Q: The target is a DUF4145 domain-containing protein from Butyricicoccus, possibly just one domain of it: MMQELQIFFQSVQLEQYRTELVCCNRFSEQYGLSLSEAQMEQLAVRHIEALRASGRVEFGTGVLEKLVHAFCDSPYLVQENYADTLTKLQELFYHLKTDCMERVSDDELVEAMQLIYNEAVHGDLTGLMDADRDTIYRIVRTGSLCSTLWEQESTGWNDE

The starting design is a 63-residue minibinder: SIERKVFELMHRYEEEGLPLSEVGDELKEIMDEVFVKVKQGDPYYQAAYDFWLKIYDFIMANL

In silico complex, binder last:
């Protein structure tokens, strides 16, 4: 009984995300990036799991599309790591959203993640995972890594 | 938020054993809220309404 609703619910989610990811491929192919059908399926399953683990349900267009649009022009994304990186980014997104106590919008968080990923950690997802909420808040407020890097050094020499 | 209401509803179904008929009743109330926004022409809420209508229909078919 309970399993039947959960199975049906997941099947509807999978079909919706599969459709969205096909559309995302049309965008990402401009950058030499695409997901195979198997990669789309795996990413959709992992996204459903990440939503559930973070206590969330998406309506309509969600975080996957935002991540594709924000990250496809990164110099650290190549076809060989694209599916794995997207999978980790969307899991990390919900972790960071929770750590920021829901005080950062989805768009603001995606932008902060993209800035850190490209400019601070140069494609190192472990480094992005270590970003704390105060760092995220400062990036969102200032639009800049420079003040964040200065504050992280904690020398007391912040002249801003 | 509407998203949180749906998550909490599904959580109560899964963990607290909320009867399927009550899940359907509460989901309908949430969907009515979504429909107000659909009438305003928001594609996000139209997609959400279409998704949850499938879930609601499944529930009603299995009571």
């Amino acid at each position: 009984m309970m399993q039947e609703l959960q199975i049906f619910f997941q099947s509807v989610q999978l079909e919706q995300y599969r459709t969205e990811l096909v559309c995302c491929n049309r965008f990402s192919e401009q950058y030499g990036l695409s997901l195979s059908e198997a990669q789309m399926e795996q990413l959709a399953v992992r996204h459903i799991e990440a939503l559930r683990a973070s206590g969330r349900v998406e309506f309509g267009t969600g975080v996957l599309e935002k991540l594709v649009h924000a990250f496809c022009d990164s110099p650290y994304l190549v076809q060989e790591n694209y599916a794995d990186t997207l999978t980790k980014l969307q899991e990390l997104f919900y972790h960071l959203k929770t750590d920021c106590m829901e005080r950062v919008s989805d768009d603001e968080l995606v932008e902060a993640m993209q800035l850190i990923y490209n400019e601070a950690v140069h494609g190192d997802l472990t480094g992005l995972m270590d970003a704390d909420r105060d760092t995220i808040y400062r990036i969102v407020r200032t639009g800049s890594l420079c003040s964040t890097l200065w504050e992280q050094e904690s020398t007391g020499w912040n002249d801003e | 938020s509407i998203e949180r209401k749906v998550f909490e509803l599904m959580h109560r179904y899964e963990e607290e054993g909320l009867p399927l008929s009550e899940v359907g009743d509460e989901l309908k109330e949430i969907m009515d809220e979504v429909f107000v926004k659909v009438k305003q022409g928001d594609p996000y809420y139209q997609a959400a309404y279409d998704f949850w209508l499938k879930i609601y229909d499944f529930i009603m078919a299995n009571l």

How does it sit on the target?

A: It binds through its first and third helices. Binder M10, Y13, F51, I55, F58 and I59 cover the target's N-terminal helix, whose L5, F8, F9 and V12 form a nonpolar stripe. Binder I2, E3, V6, Y44, A48 and W52 surround target F59, on a loop that binder F7 also lies against. Binder E14 forms a salt bridge with target R52. All structures and binding effects here are computed, and none has been tested by experiment.

Q: What's the binding verdict on F35->L/D50->N/W52->L?

A: Very favorable: predicted binding is much stronger, and this mutant becomes the template. Binder positions 35 and 50 make no lasting target contact before or after. In helix 3, W52 touches target F9, V57 and F59, whereas leucine touches only F59. Binder V6 and M10 now reach target F9 and binder L20 reaches target L5, though E14 loses a hydrogen bond to target Q6. Removing the bulky ring may let the helices settle closer, but no swap can be credited alone.

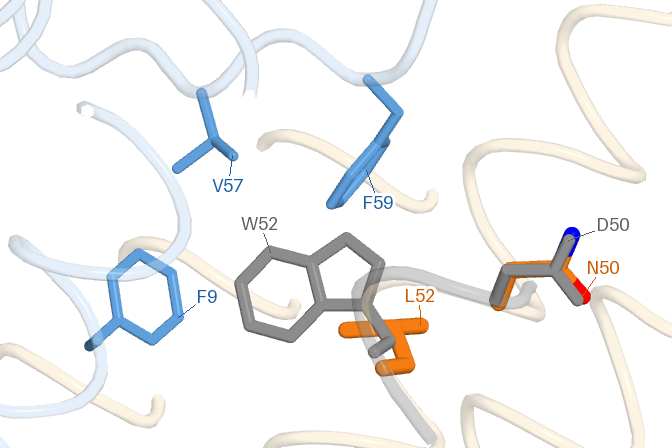
W52->L and D50->N with target F9, V57 and F59, showing old side chains in gray, new ones in orange and target residues in blue. These views use one predicted model apiece and draw its polar contacts as dashes; the description keeps to bonds found in a majority of the models.

Q: How is the thermodynamic favorability of binding affected by R4->S/Y44->L/I59->L?

A: It is essentially unaffected in the prediction, so the template stays. Binder R4 and Y44 give up hydrogen bonds to the backbone of target G55 and F59, and neither replacement keeps a steady contact. L59, like isoleucine, rests on target L5. Binder Y13 gains a hydrogen bond to the backbone of target M2, which may offset the losses.

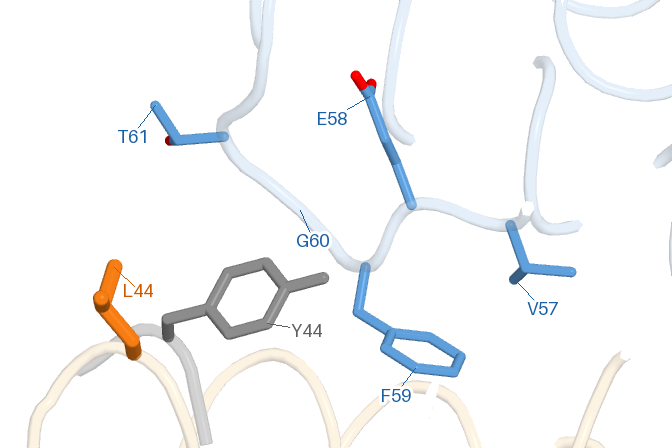
Y44->L with target V57, F59 and G60.

Q: Would E3->V/F51->Y be a stronger or a weaker candidate?

A: Much weaker, the prediction suggests, with no reliable placement on the target. In the template, binder E3 lies against target V57 and F59, while F51 in helix 3 nestles among target F9, V12, Q13 and F59. Tyrosine's hydroxyl could be costly to bury there, but there are no dependable new contacts to confirm that.

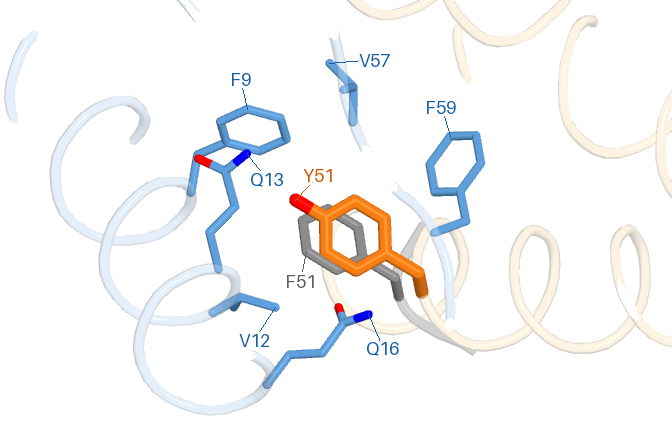
F51->Y with target F9, V12, Q13 and F59.

Q: Does F7->M/E14->D leave binding intact?

A: No, it is predicted to impair it. Binder F7 spans target R52, G55 and V57, while methionine reaches only G55. Aspartate keeps E14's charge but is a carbon shorter, and the salt bridge to target R52 disappears. Both helix 1 positions seem to need their reach.

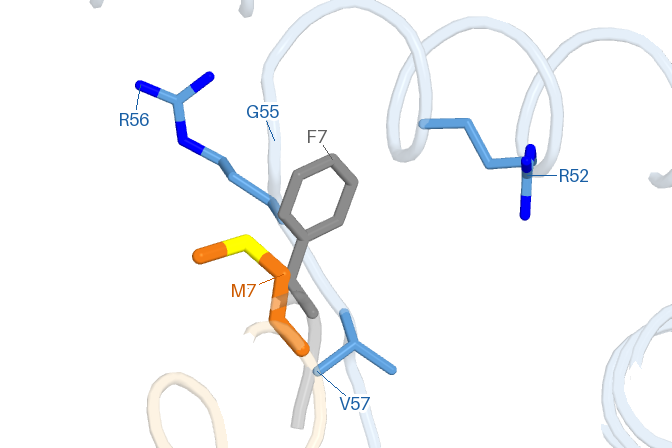
F7->M with target R52, G55 and V57.

Q: What's the verdict on E14->T/F58->M?

A: Unfavorable: weaker modeled binding. Binder T14 still touches target Q6 but has no charge to pair with R52. In helix 3, M58 meets the same target E4, L5 and F8 as phenylalanine. The missing salt bridge is the more visible loss, although the missing ring may matter too.

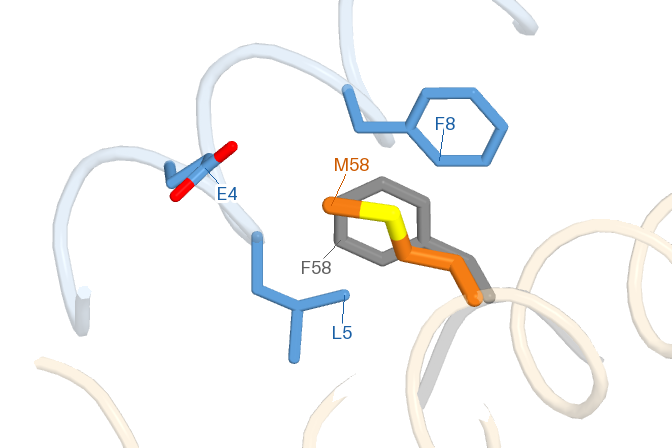
F58->M with target E4, L5 and F8.

Q: How does favorability respond to E3->D/L52->M?

A: It goes up in the prediction, and this mutant is the new template. Binder D3 keeps the contacts with target V57 and F59, while M52 loses leucine's hold on F59. The gains are elsewhere: binder R4 forms a salt bridge with target E102, despite nearing the like-charged R56, and binder Y13 hydrogen-bonds to the backbone of target M1. A small shift in seating may be responsible, since the swapped residues' own contacts don't explain it.

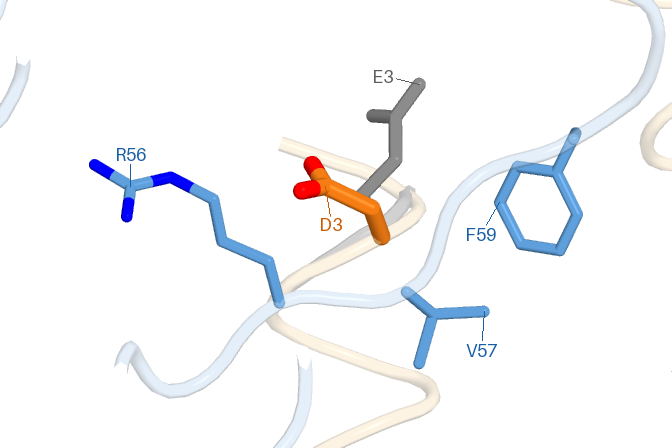
E3->D with target R56, V57 and F59.

Q: Is A48->T/I59->L a stronger or a weaker candidate?

A: Far weaker, as modeled. Binder T48 still touches target F59, and L59 still touches target L5. However, binder I2 and Y44 come away from target F59, and L20 from target L5. Branched threonine may crowd a spot that suits alanine. I59->L also appears in an earlier neutral mutant, which points suspicion at position 48.

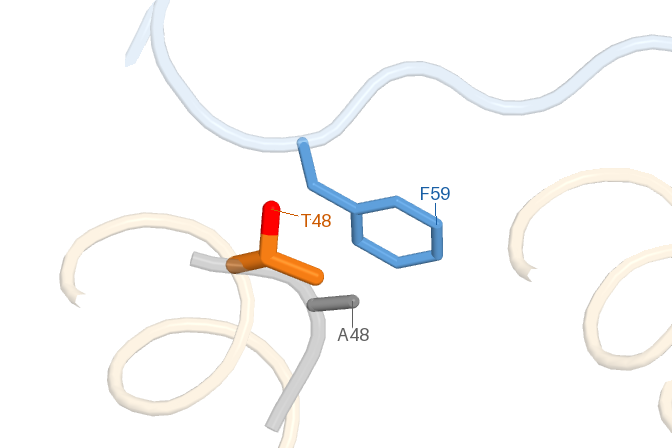
A48->T with target F59.

Q: Does binding survive R4->I/F58->K/I59->L?

A: It is predicted to suffer badly. Binder I4 loses arginine's salt bridge to target E102 and its hydrogen bonds to the backbone of S54 and G55. Binder K58 leaves target E4 and L5 and lies on F8 and V12, nonpolar company that probably suits a charged residue poorly. Binder L59 adds a contact with target F8, evidently too little to compensate.

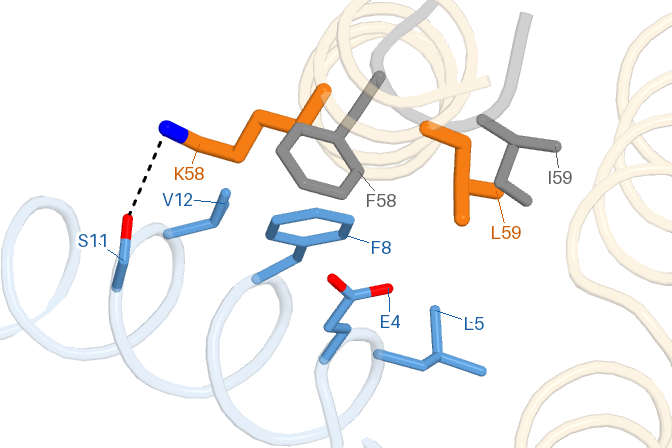
F58->K and I59->L with target E4, L5, F8 and V12.

Q: What's the binding verdict on D3->E/F7->W?

A: Unfavorable: binding is expected to weaken. Binder E3 keeps target F59 but lets go of V57. Binder W7 covers target G55, R56 and V57 but loses R52, so the larger ring buys no extra reach. Either swap could be responsible.

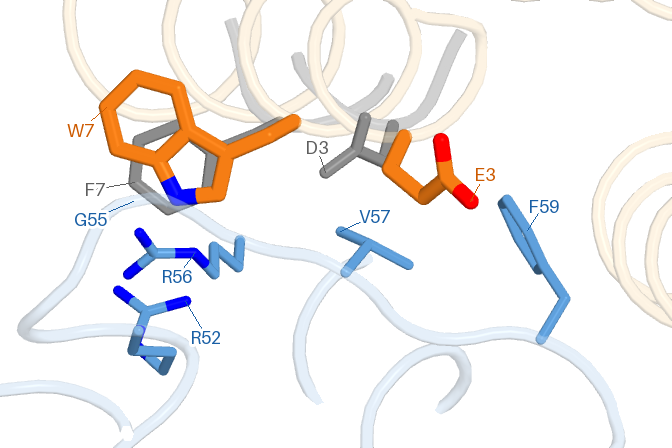
F7->W and D3->E with target R52, G55, R56, V57 and F59.

Q: How is favorability affected by V6->W/K54->Y/I55->L?

A: It falls sharply in the prediction, which finds no trustworthy bound arrangement. In the template, binder V6 fits against target F9 and F59, I55 rests on target F8 and F9, and K54 only grazes the target. Tryptophan may be too large for valine's space, though the other swaps could contribute.

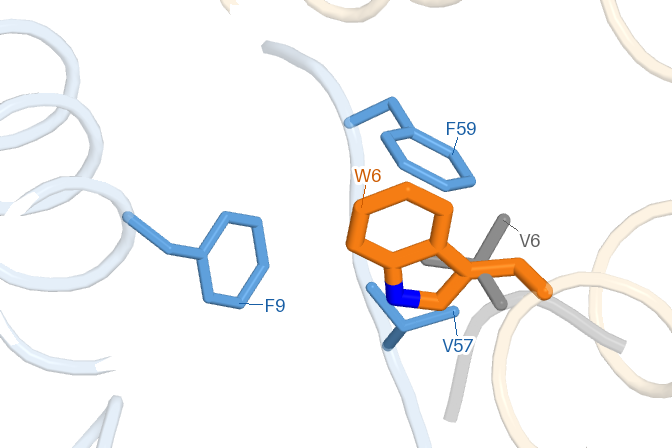
V6->W with target F9, V57 and F59.

Q: Would F7->Y/F51->Y/F58->M make a stronger or a weaker candidate?

A: Much weaker, it seems from the model, which cannot place it with confidence. The template's three phenylalanines cover the target's loop around G55, its patch around F9 and V12, and its L5 and F8. Both mutants carrying F51->Y lack a clear binding position, which implicates the hydroxyl without isolating it.

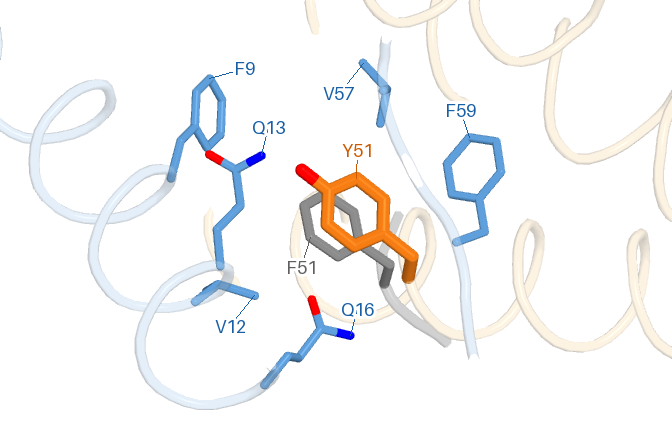
F51->Y with target F9, V12, Q13, Q16 and F59.

Q: Does E14->Y/V23->I/A48->I leave binding intact?

A: No, predicted binding is greatly impaired. Binder Y14 hydrogen-bonds to the backbone of target Q6 but forfeits the R52 salt bridge. Position 23, in helix 2, only brushes target L5 either way. Binder I48 touches target F59, while D3 and Y44 lose it, again suggesting crowding by a branched side chain.

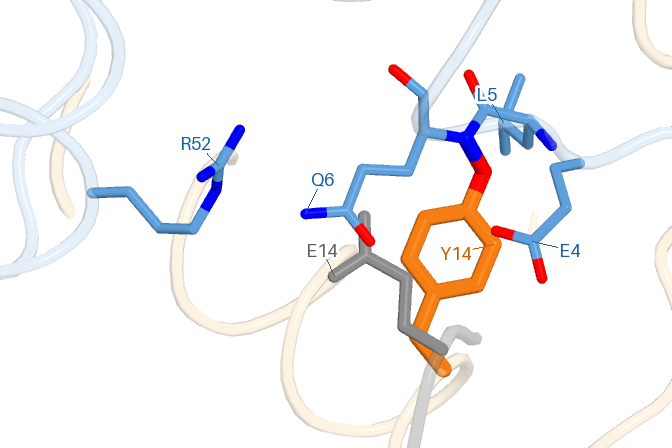
E14->Y with target Q6 and R52.

Q: What's the verdict on E14->N/A48->S?

A: Unfavorable: weaker computed binding. Binder N14 hydrogen-bonds to target Q6, but the salt bridge is gone. Binder S48 stays on target F59 without displacing its neighbors. That may be why the loss is milder than in the mutants with threonine or isoleucine there.

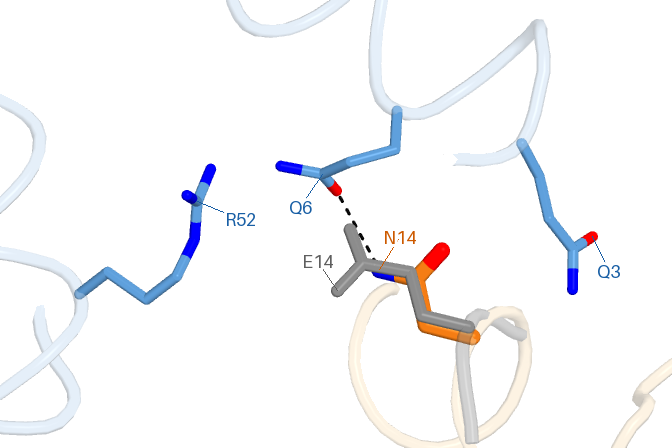
E14->N with target Q6 and R52.

Q: What happens to favorability with F7->L/Y13->L/F51->I?

A: It goes down steeply in the prediction. Binder L7 retains only target G55. Binder L13 still touches target M2 and L5, but has no hydroxyl to bond with the backbone of M1 and M2. Binder I51 loses target F9 and Q13. These aliphatic side chains seem unable to cover what the rings do.

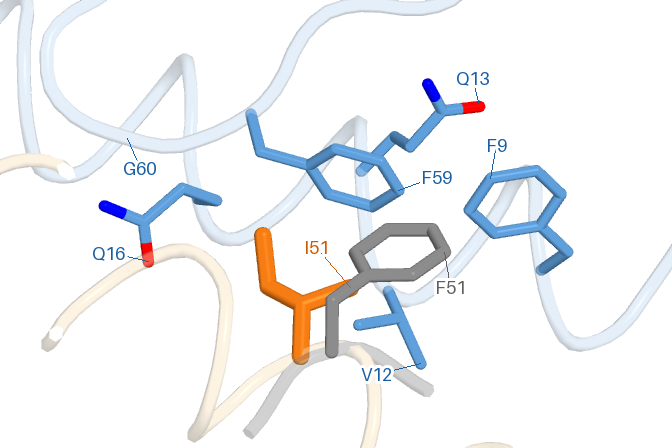
F51->I with target F9, V12, Q13 and F59.

Q: Is Y13->W/F51->L a stronger or a weaker candidate?

A: Far weaker, by prediction. Binder W13 adds a contact with target Q6 but drops tyrosine's backbone hydrogen bonds. Binder L51 keeps target F9, V12 and F59 but no longer reaches Q13 or Q16. Being nonpolar may not be enough at either position.

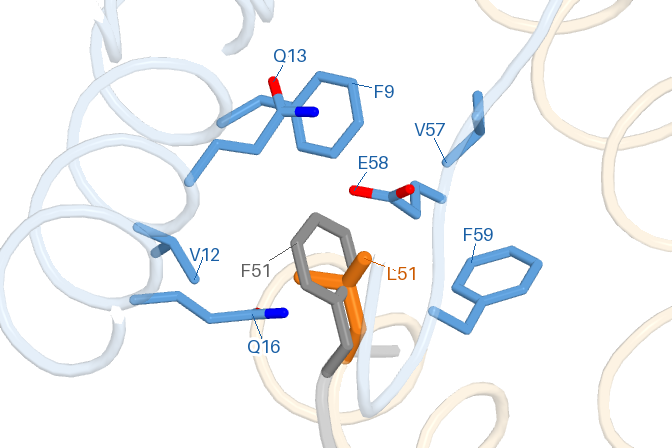
F51->L with target F9, V12, Q13, Q16 and F59.

Q: Does E14->H/A47->S preserve binding?

A: No, modeled binding is impaired. Binder H14 hydrogen-bonds to target Q6 without pairing with R52, as expected of a side chain with no negative charge. In helix 3, A47 sits against target F59, whereas the more polar serine hardly meets it.

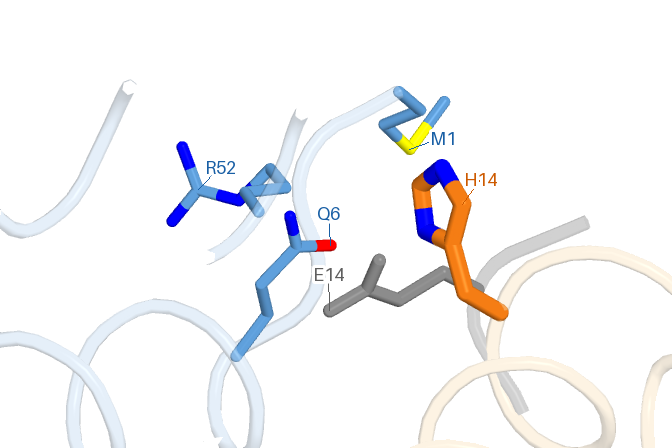
E14->H with target Q6 and R52.

Q: What's the binding verdict on M10->Q/L20->Y/F51->M?

A: Very unfavorable: much weaker predicted binding. Polar Q10 in binder helix 1 keeps target F9 but loses L5. Binder M51 holds only target F59, and R4 loses its salt bridge to target E102. Binder Y20, in helix 2, gains hydrogen bonds to the backbone of target M1 and L5, but these apparently cannot repay the losses.

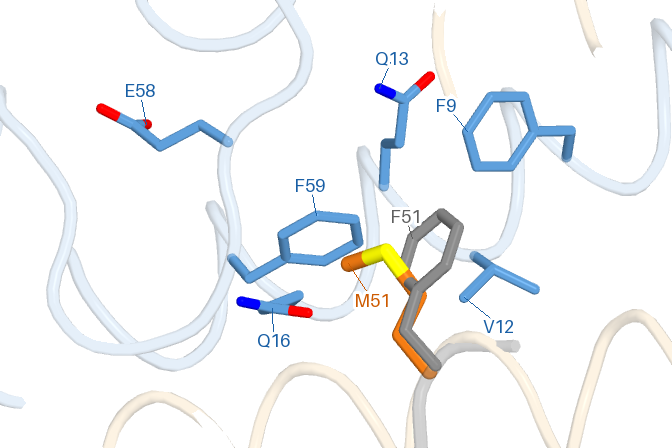
F51->M with target F9, V12, Q13, Q16 and F59.

Q: How is favorability affected by Y13->F/L20->W/F51->L?

A: It drops a long way in the prediction. Without the hydroxyl, binder F13 loses the hydrogen bonds to target M1 and M2. Binder W20 trades target M1 for E4 while keeping L5. Binder L51 again falls short of target Q13 and Q16, and V6 comes off target F9. The blame cannot be divided among them.

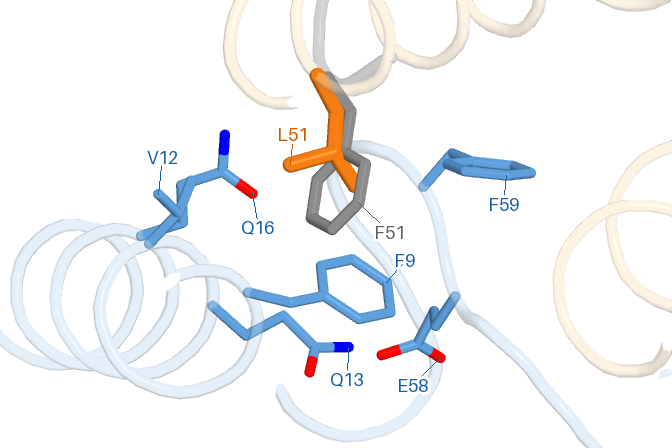
F51->L with target F9, V12, Q13, Q16 and F59.

Q: Which design comes out best?

A: The template carrying E3->D/F35->L/D50->N/W52->M relative to the start. It is predicted to bind far better than the starting design, with a confidently modeled interface: SIDRKVFELMHRYEEEGLPLSEVGDELKEIMDEVLVKVKQGDPYYQAAYNFMLKIYDFIMANL

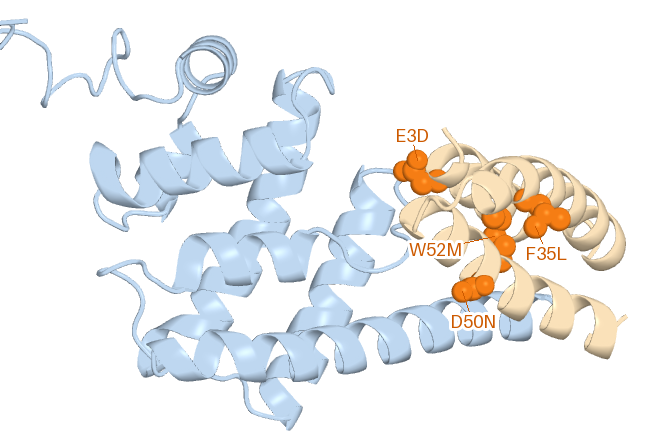
The whole final complex, with the target in pale blue, the binder in pale orange and the side chains that differ from the start as orange spheres.

Q: What does this target want from a binder?

A: The predictions favor close-fitting nonpolar cover for target L5, F8, F9, V12 and F59, with polar contacts around it. Because the swaps come in groups, each preference is an inference.

On the binder, phenylalanine is favored at 51, where every mutant with a replacement fares far worse, as well as at 7 against the loop and 58 against the N-terminal helix. M10, L20, I55 and I59 complete the cover of that helix, while small V6, A47 and A48 leave room for target F59. Position 52 does better in the designs with leucine or methionine than with tryptophan.

Among the polar contacts, the predictions favor glutamate at 14, with the charge and length to reach target R52, and tyrosine at 13 for the target's N-terminal backbone. The best design also has aspartate at 3 and pairs R4 with target E102, though an earlier template tolerates losing that arginine.

They disfavor bulk at 6, branching at 48, a charge at 58, a hydroxyl at 51, and trading the salt bridge at 14 for a hydrogen bond.